Changes to a nanobody facing the acidic surface of a MazG-type hydrolase

One glutamate in a target helix draws an unusual share of this interface: a large side chain of the binder rests on it, and two neighbouring positions in the binder's backbone hydrogen-bond to it. The target is the putative catalytic core domain of a bacterial NTP pyrophosphohydrolase MazG, and the binder is a nanobody. MazG-type enzymes hydrolyse nucleoside triphosphates. Every structure and every binding effect described here is a computed prediction, not a laboratory measurement.

Target sequence: MKKFDSNYKLLEDMYRDGYFPNFLVDKVKNLVQEVITLLETGERDLENIQRKFDEMTLAINDLEEEFEENDSELETAARESIGETVAYILEWFDIDIDVETAISEREW

Starting nanobody sequence: QVQLVESGGGLVQAGGSLRLSCAASERTFDLKAVGWFRQAPGKEREFVAAIWLGAGATDYADSVKGRFTISRDNNKNTISLQMNSLKPEDTAVYYCAAQEGWLRLKREENYDHWGQGTQVTVSS

Folding the sequences together gives this model.
């Protein structure tokens, strides 16, 4: 079973940007981690993986209100950081799903 | 239109080093990643290294890990490939390429823009 890259910093661009409260970026990171955890178990069925990305993405949609309540929002910079993080995960585990498909349920 | 220009190729003895650079001839827009590919005579073009243009994460072909380093210039318009401990089998034309999508880094068909290539020759 392949373990994810321990040196990769999830959502680094969002953490470095003071516009995004760290405790909310932590919530996004935890949702992303759930996908990584599934892939580390050896799951490679694309339908199961896509379903897991859908769960992640829908849960991130639900965070939009919390970002707004904290003078922030999930916007272009957040989308770029999340998209690149997902791209890295897919490349690391050699999963044949595009980022656009993986996060297609996004409202951000 | 984005045009990519490679520089830094040349002749070097085995064990030596070269630094390749890739620069856009015009301002870049919405590029997600830059990669280096190489093609030796009589062989198919193969992946060497790539870098994501956001946070700067990198990937490498197994044959170059530990010897090559891809990096981003401070002004972010130039991507460099530092090649150390060069071997005769590293001899090839090296191509810089860029993709506008978040697609697989190692697949050349995912890259939208290509340079003309620079020759690297490693003599024994």
């Amino acid at each position: 079973m392949k373990k994810f890259d321990s040196n990769y910093k999830l959502l680094e661009d969002m953490y470095r940007d003071g516009y995004f409260p760290n405790f909310l970026v932590d919530k996004v990171k935890n949702l992303v981690q759930e996908v990584i955890t599934l892939l580390e178990t050896g799951e490679r069925d694309l339908e199961n993986i896509q379903r897991k990305f859908d769960e992640m993405t829908l849960a991130i949609n639900d965070l939009e209100e919390e970002f707004e309540e904290n003078d922030s929002e999930l916007e272009t910079a957040a989308r770029e950081s999340i998209g690149e993080t997902v791209a890295y995960i897919l490349e690391w585990f050699d999963i044949d799903i595009d980022v656009e498909t993986a996060i297609s349920e996004r409202e951000w | 239109q984005v045009q990519l220009v490679e520089s830094g190729g040349g002749l070097v003895q085995a064990g030596g080093s070269l630094r390749l650079s890739c620069a856009a001839s015009e301002r870049t827009f919405d590029l997600k990643a830059v990669g280096w590919f190489r093609q030796a005579p009589g062989k198919e073009r193969e992946f060497v290294a790539a870098i994501w243009l956001g946070a700067g994460a990198t990937d490498y072909a197994d044959s170059v890990k530990g010897r090559f380093t891809i990096s981003r210039d401070n002004n972010k318009n130039t991507i460099s490939l530092q090649m150390n401990s060069l071997k005769p089998e590293d001899t090839a034309v090296y191509y810089c390429a860029a993709q506008e999508g978040w697609l697989r880094l190692k697949r050349e068909e995912n890259y939208d823009h290509w340079g003309q290539g620079t020759q690297v020759t490693v003599s024994s």

Residues are numbered sequentially along each chain, so the nanobody numbers follow no antibody scheme. The glutamate is the target's E84, and it has acidic company: E80 and E91 on helices, D94 and D96 in a loop. In the starting design, the binder's CDR1 offers K32, which forms a salt bridge with E80, while D30 lies close to that same glutamate with a like charge. In CDR2, W52 packs against E84 and A87, the backbones of G54 and A55 hydrogen-bond to E84, and A57 packs against Y8 and Y88. D59 sits near E91, again with a like charge. In CDR3, W102 covers E80, G83, E84, A87 and V99, and R104 forms salt bridges with E91 and D94. L103, L105 and R107 complete the contact. This design is the first baseline.

1. The first variant is L105K + K106N + R107S, three adjacent changes in CDR3. In the baseline, L105 packs on the target's E91 and hydrogen-bonds to it through its backbone, K106 only grazes E91, and R107 forms a salt bridge with the target's D96. The variant ranks far worse, and the baseline stays as it is. The model gives no dependable placement for the new residues, so their contacts cannot be read. Losing the positive charge opposite D96 may contribute, but the three changes came together and their effects cannot be separated.

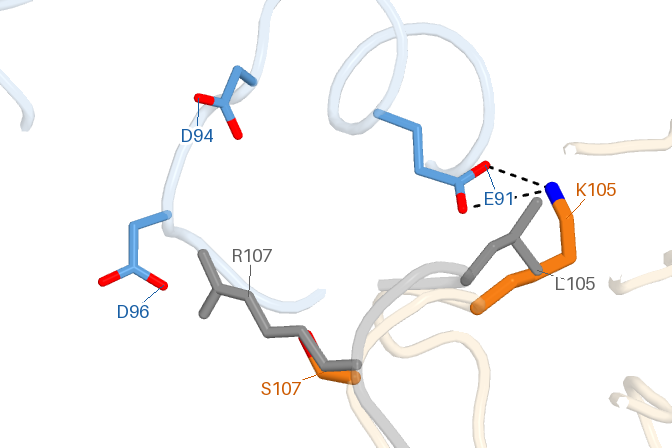
Close-up of L105K and R107S, with the old side chains in gray, the new ones in orange and the target's E91, D94 and D96 in blue. Throughout, dashed lines are the polar contacts of just the one model drawn; some don't hold up in repeat predictions, and the text doesn't count them.

2. The next variant is G54K, in CDR2. Glycine 54 has no side chain to offer, but its backbone hydrogen-bonds to the target's E84. The change is predicted to diminish binding, and the baseline is kept. No trustworthy position emerges for K54. On charge alone, lysine should suit this acidic neighbourhood, so the likelier problem is size: a long side chain where the baseline has none.

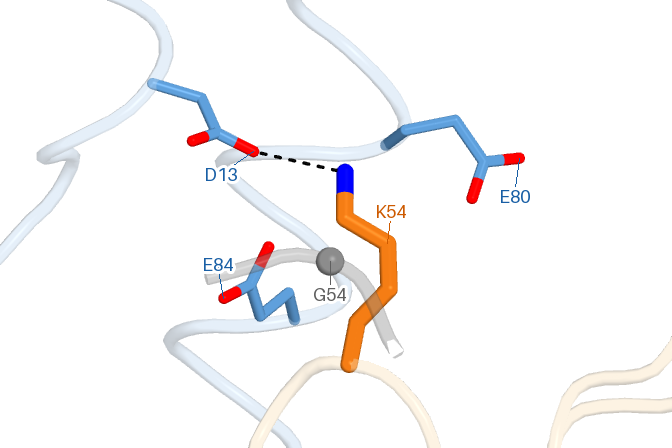
Close-up of G54K with the target's D13, E80 and E84.

3. One position along, the variant A55E replaces a small alanine whose backbone also hydrogen-bonds to the target's E84. It is predicted to be severely damaging, and A55 remains in the baseline. The pose of E55 is too uncertain to describe. A plausible cause is charge, since the change puts a larger, negatively charged side chain beside a glutamate that already carries the same charge.

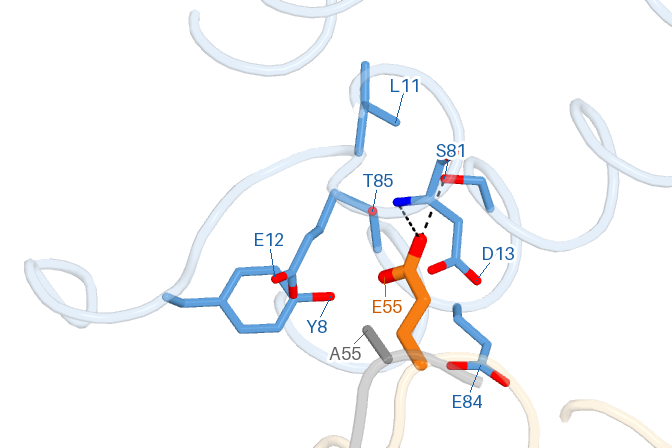
Close-up of A55E with the target's Y8, L11, E12, D13, S81, E84 and T85.

4. R107H returns to the end of the CDR3 contact and changes it alone. In the baseline, R107 forms a salt bridge with the target's D96. The variant is predicted to bind far more weakly, and the arginine stays. The model does not settle on a reliable placement for H107. Histidine is mostly uncharged at neutral pH, whereas arginine is reliably positive, so a weakened attraction to D96 is the probable reason.

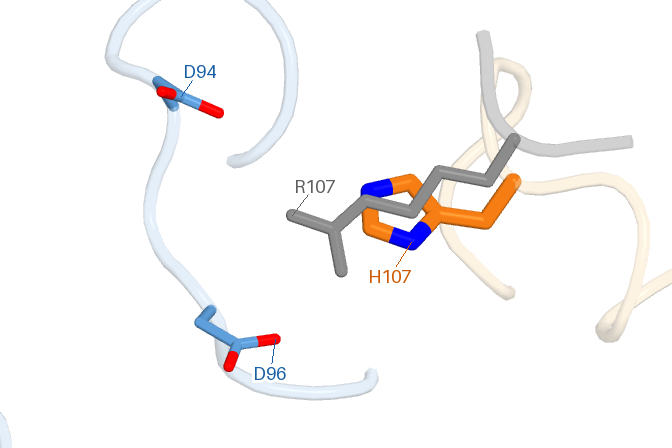
Close-up of R107H with the target's D94 and D96.

5. L103S also lies in CDR3, where L103 packs on the target's D98. This variant ranks better than the baseline and replaces it, so S103 is carried forward. The serine makes no steady contact with the target, which means the gain does not come from a new interaction. It may be that a greasy leucine gained little from lying against a charged aspartate, and that a small polar residue is more at ease there.

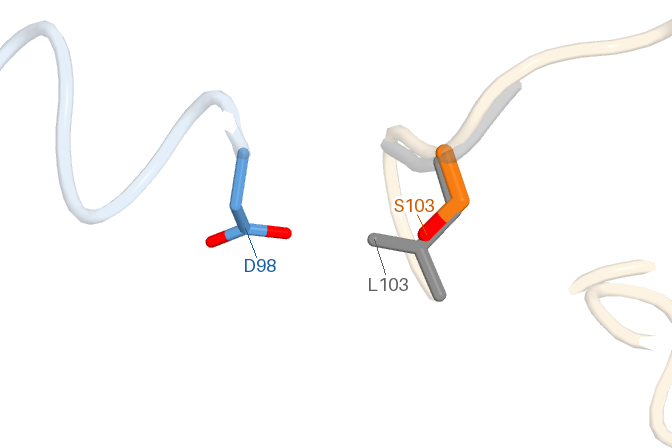
Close-up of L103S with the target's D98.

6. The variant K32N + A55R + K106I spreads its changes over all three loops. In the baseline, K32 forms a salt bridge with the target's E80, the backbone of A55 hydrogen-bonds to E84, and K106 makes slight contact with E91. Together the changes are predicted to be highly damaging, and none is adopted. The new residues have no well-defined pose. K32N gives up a positive charge that was paired with E80, which would be expected to cost something, but the result cannot be assigned to any one of the three.

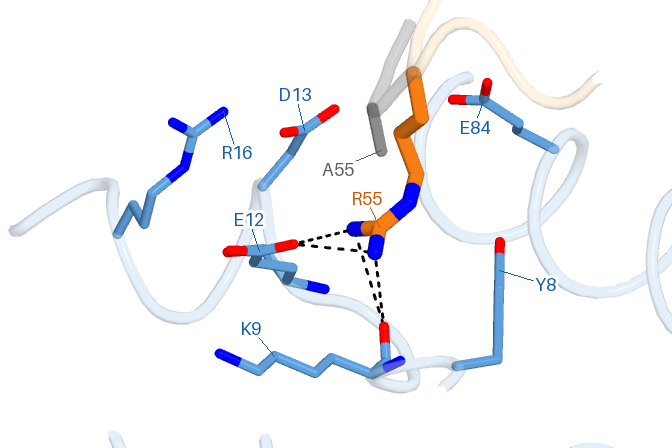
Close-up of A55R with the target's Y8, K9, E12, D13, R16 and E84.

7. W52F exchanges one aromatic residue for a smaller one in CDR2. W52 packs on the target's E84 and A87. The change is predicted to be advantageous, and F52 joins S103 in the baseline. The phenylalanine keeps both of those contacts and adds packing on Y88. A smaller ring that still meets the helix and also reaches a target tyrosine probably fits this patch better.

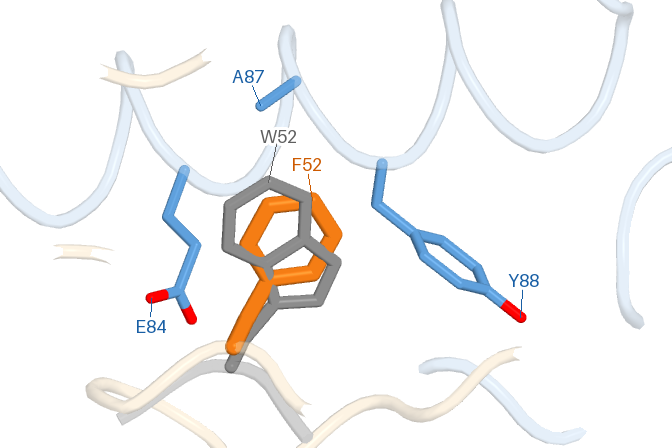
Close-up of W52F with the target's E84, A87 and Y88.

8. F52S tests the same position with a small polar side chain in place of the phenylalanine that packs on the target's E84, A87 and Y88. The variant ranks far worse, and F52 is retained. S52 cannot be placed with confidence. Serine is too small and too polar to replace the hydrophobic surface of a phenyl ring, which is the likely reason for the loss.

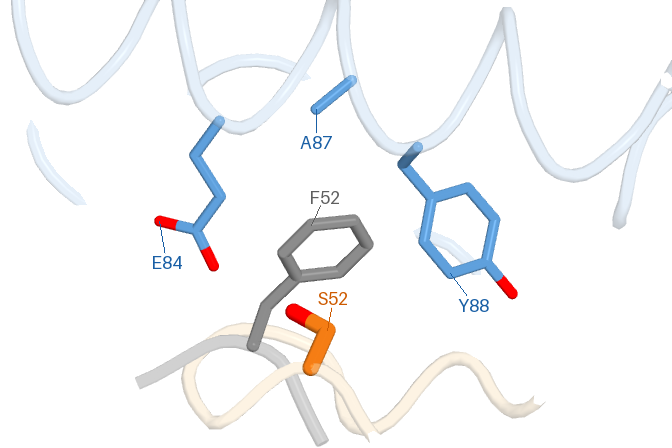
Close-up of F52S with the target's E84, A87 and Y88.

9. S103L puts back the starting leucine, now alongside F52. In the current baseline, S103 has only marginal contact with the target's E91 and D98. The variant is predicted to diminish binding greatly, and the serine stays. No reliable pose shows what L103 does here. The direction agrees with the earlier exchange at this position, in which leucine was also the weaker choice, but the contacts do not explain why the penalty is so much larger than the earlier gain.

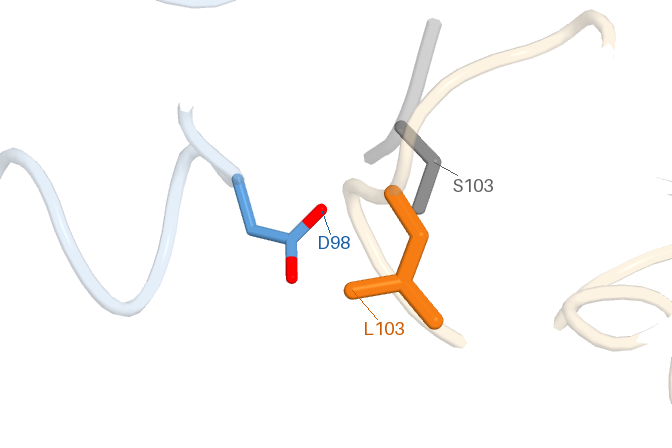
Close-up of S103L with the target's D98.

10. The variant F52I + G54V + L105N combines two changes in CDR2 with one in CDR3. F52 packs on the target's E84, A87 and Y88; the backbone of G54 hydrogen-bonds to E84; L105 packs on E91 and hydrogen-bonds to it through its backbone. The combination is predicted to bind far more weakly, and the baseline is unchanged. None of the three new residues is confidently placed. Loss of the aromatic ring at 52 could be part of the cause, but this variant cannot show how the damage is divided.

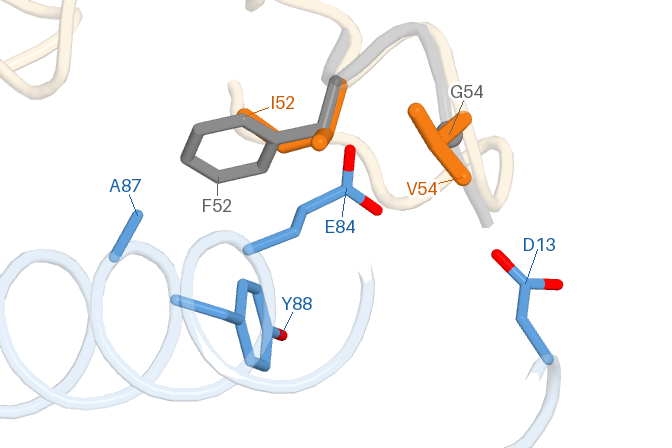
Close-up of F52I and G54V, with the variant laid onto the earlier design's pose, and the target's D13, E84, A87 and Y88.

11. D59E lengthens an acidic side chain in CDR2. D59 packs on the target's E91 despite the like charge between them. The variant ranks about level with the baseline, which keeps its aspartate. E59 makes only glancing contact with E91. The negative charge is the same before and after, which probably explains why so little changes.

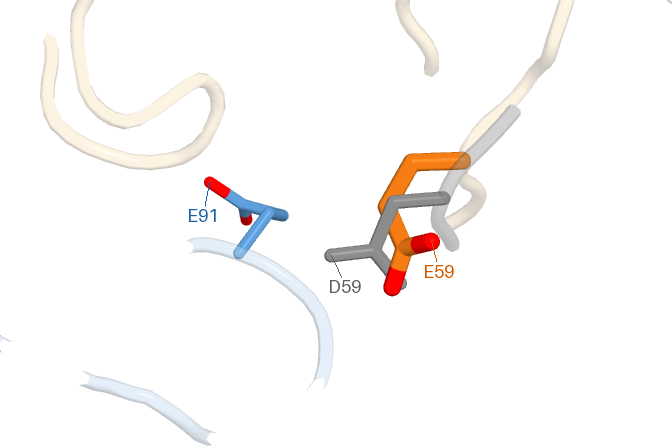
Close-up of D59E with the target's E91.

12. F52L keeps position 52 hydrophobic but removes the ring that packs on the target's E84, A87 and Y88. This variant ranks worse, and F52 stays in place. L52 still packs on E84 and Y88 but loses A87. Leucine supplies grease without aromaticity, and here that seems to be only a partial substitute.

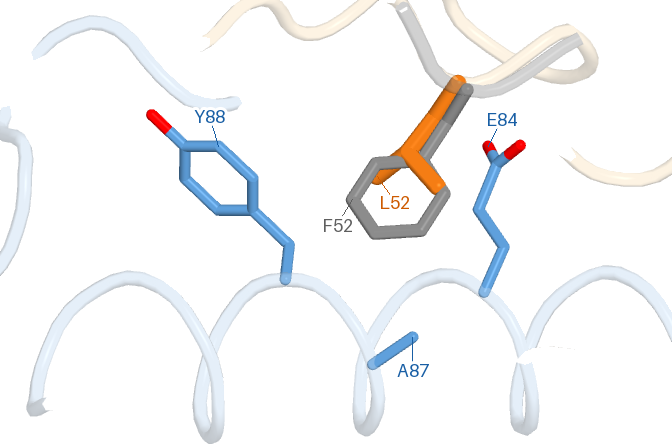
Close-up of F52L with the target's E84, A87 and Y88.

13. With F52Y the ring remains and gains a hydroxyl group; the phenylalanine it replaces packs on the target's E84, A87 and Y88. The change is predicted to bind more weakly, so the baseline holds. Y52 keeps all three contacts, while elsewhere the binder's R104 no longer packs on E91. The added polar group may be unwelcome in a largely hydrophobic contact, though the contacts at position 52 do not themselves account for the loss.

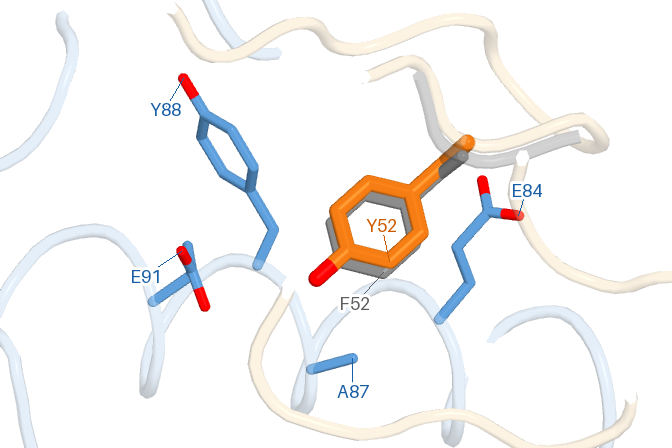
Close-up of F52Y with the target's E84, A87, Y88 and E91.

14. A57G removes the small side chain that packs on the target's Y8 and Y88 from CDR2. The variant is predicted to boost binding strongly, and G57 enters the baseline. The glycine itself has only faint contact with the two tyrosines, but the binder's A55 now packs on Y8. Less bulk at 57 may let the neighbouring part of the loop sit better against the target.

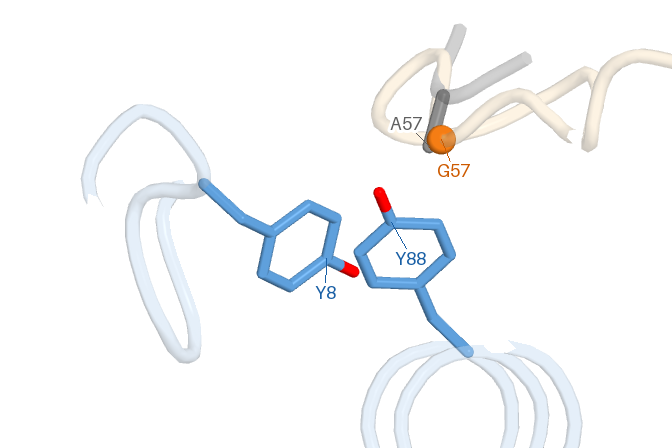
Close-up of A57G with the target's Y8 and Y88.

15. A33G is a change in CDR1 at a residue with no steady target contact. It is predicted to be neutral, and A33 remains in the baseline. G33 does not touch the target steadily either. The binder's K106 gains a salt bridge with the target's D94, yet the ranking barely moves, so this extra charge pair does not appear to bring a clear benefit.

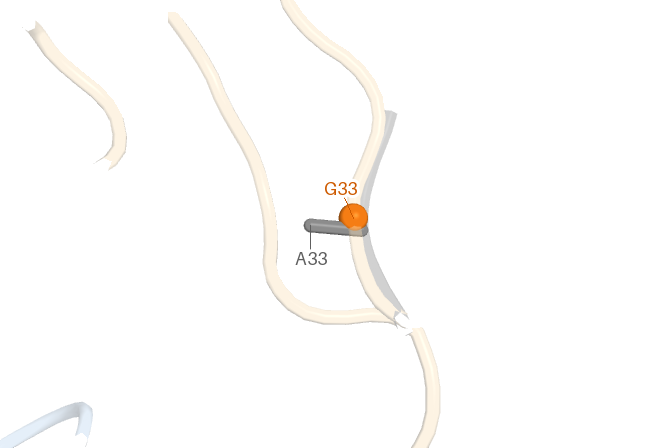
Close-up of A33G, where no target residue is close enough to be drawn.

16. The variant A33G + E100D + G101E repeats the CDR1 change and adds two in CDR3. None of the three original residues has a steady contact with the target. The combination ranks better, and all three changes are carried forward. The new residues do not touch the target steadily either; the differences lie next door. The side chain of the binder's W102 now hydrogen-bonds to E80 and to that residue's backbone, while its packing on E80, A87 and V99 is lost. R104 gains packing on L90. Since A33G alone was neutral, the gain appears to need E100D, G101E or both, perhaps through a shift in the loop that carries W102.

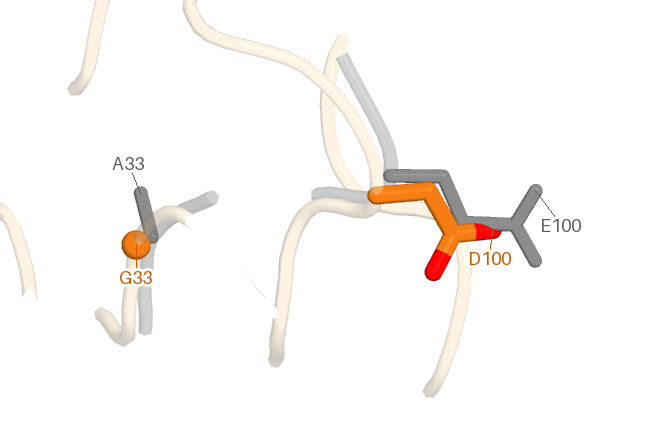
Close-up of A33G and E100D, where no target residue is close enough to be drawn.

17. G57R places a long, positively charged side chain at the CDR2 position where glycine only lightly touches the target's Y8 and Y88. It is predicted to be severely damaging, and G57 is kept. R57 has no dependable pose. Size is the likely obstacle, since even alanine was less favourable than glycine here.

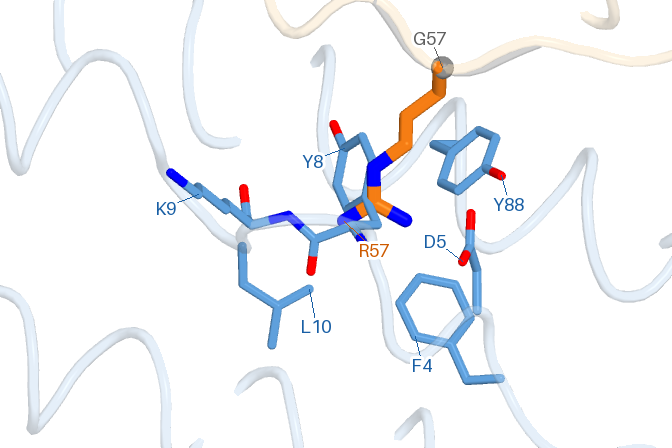
Close-up of G57R, with the variant laid onto the earlier design's pose, and the target's F4, D5, Y8, K9, L10 and Y88.

The best design overall is the variant A33G + E100D + G101E, built on L103S, W52F and A57G. It ranks far better than the starting nanobody, and its predicted interface is confident.

Final nanobody sequence: QVQLVESGGGLVQAGGSLRLSCAASERTFDLKGVGWFRQAPGKEREFVAAIFLGAGGTDYADSVKGRFTISRDNNKNTISLQMNSLKPEDTAVYYCAAQDEWSRLKREENYDHWGQGTQVTVSS

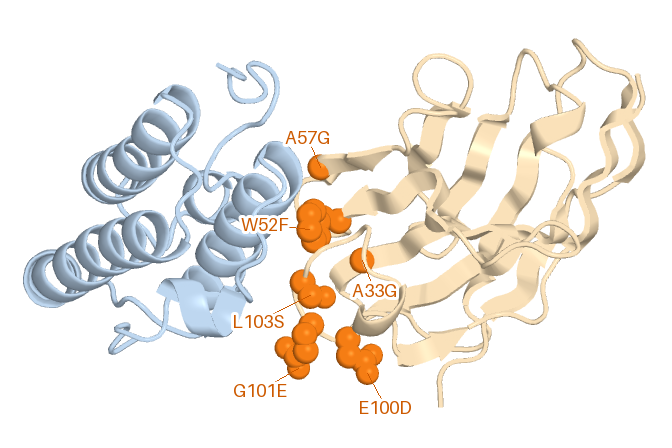
The whole final complex, with the target in pale blue, the binder in pale orange and the side chains that differ from the start as orange spheres.

What this target wants from a binder, as far as the predictions show, is positive charge at the edges, a compact aromatic residue on the helix, and very little bulk beside it. The aromatic belongs at position 52, against the target's E84, A87 and Y88. Phenylalanine is favored there over tryptophan, tyrosine, leucine and serine; isoleucine was tried only in a losing combination.

Around it, CDR2 should stay small. The backbones of G54 and A55 hydrogen-bond to E84, and lysine at 54 or glutamate at 55 is predicted to weaken binding. Valine at 54 and arginine at 55 also appear in losing variants, but only alongside other changes. At 57, near Y8 and Y88, glycine is favored over alanine and strongly over arginine.

Positive charge answers the acidic residues. R107 faces D96, and histidine is a poor replacement. R104 pairs with E91 and D94, and K32 with E80; R104 was never changed and K32 only in company, so the case for keeping them rests mainly on their contacts. The same caution applies to L105, whose backbone and side chain both meet E91. At 59, aspartate and glutamate are nearly equivalent, even with E91 close by.

At 103, near D98, the predictions favor serine over leucine. W102 was never replaced, but its contacts with E80, G83 and E84 make it worth preserving. Finally, residues that do not touch the target can still matter: the changes at 33, 100 and 101 help as a set, although their separate shares remain unresolved.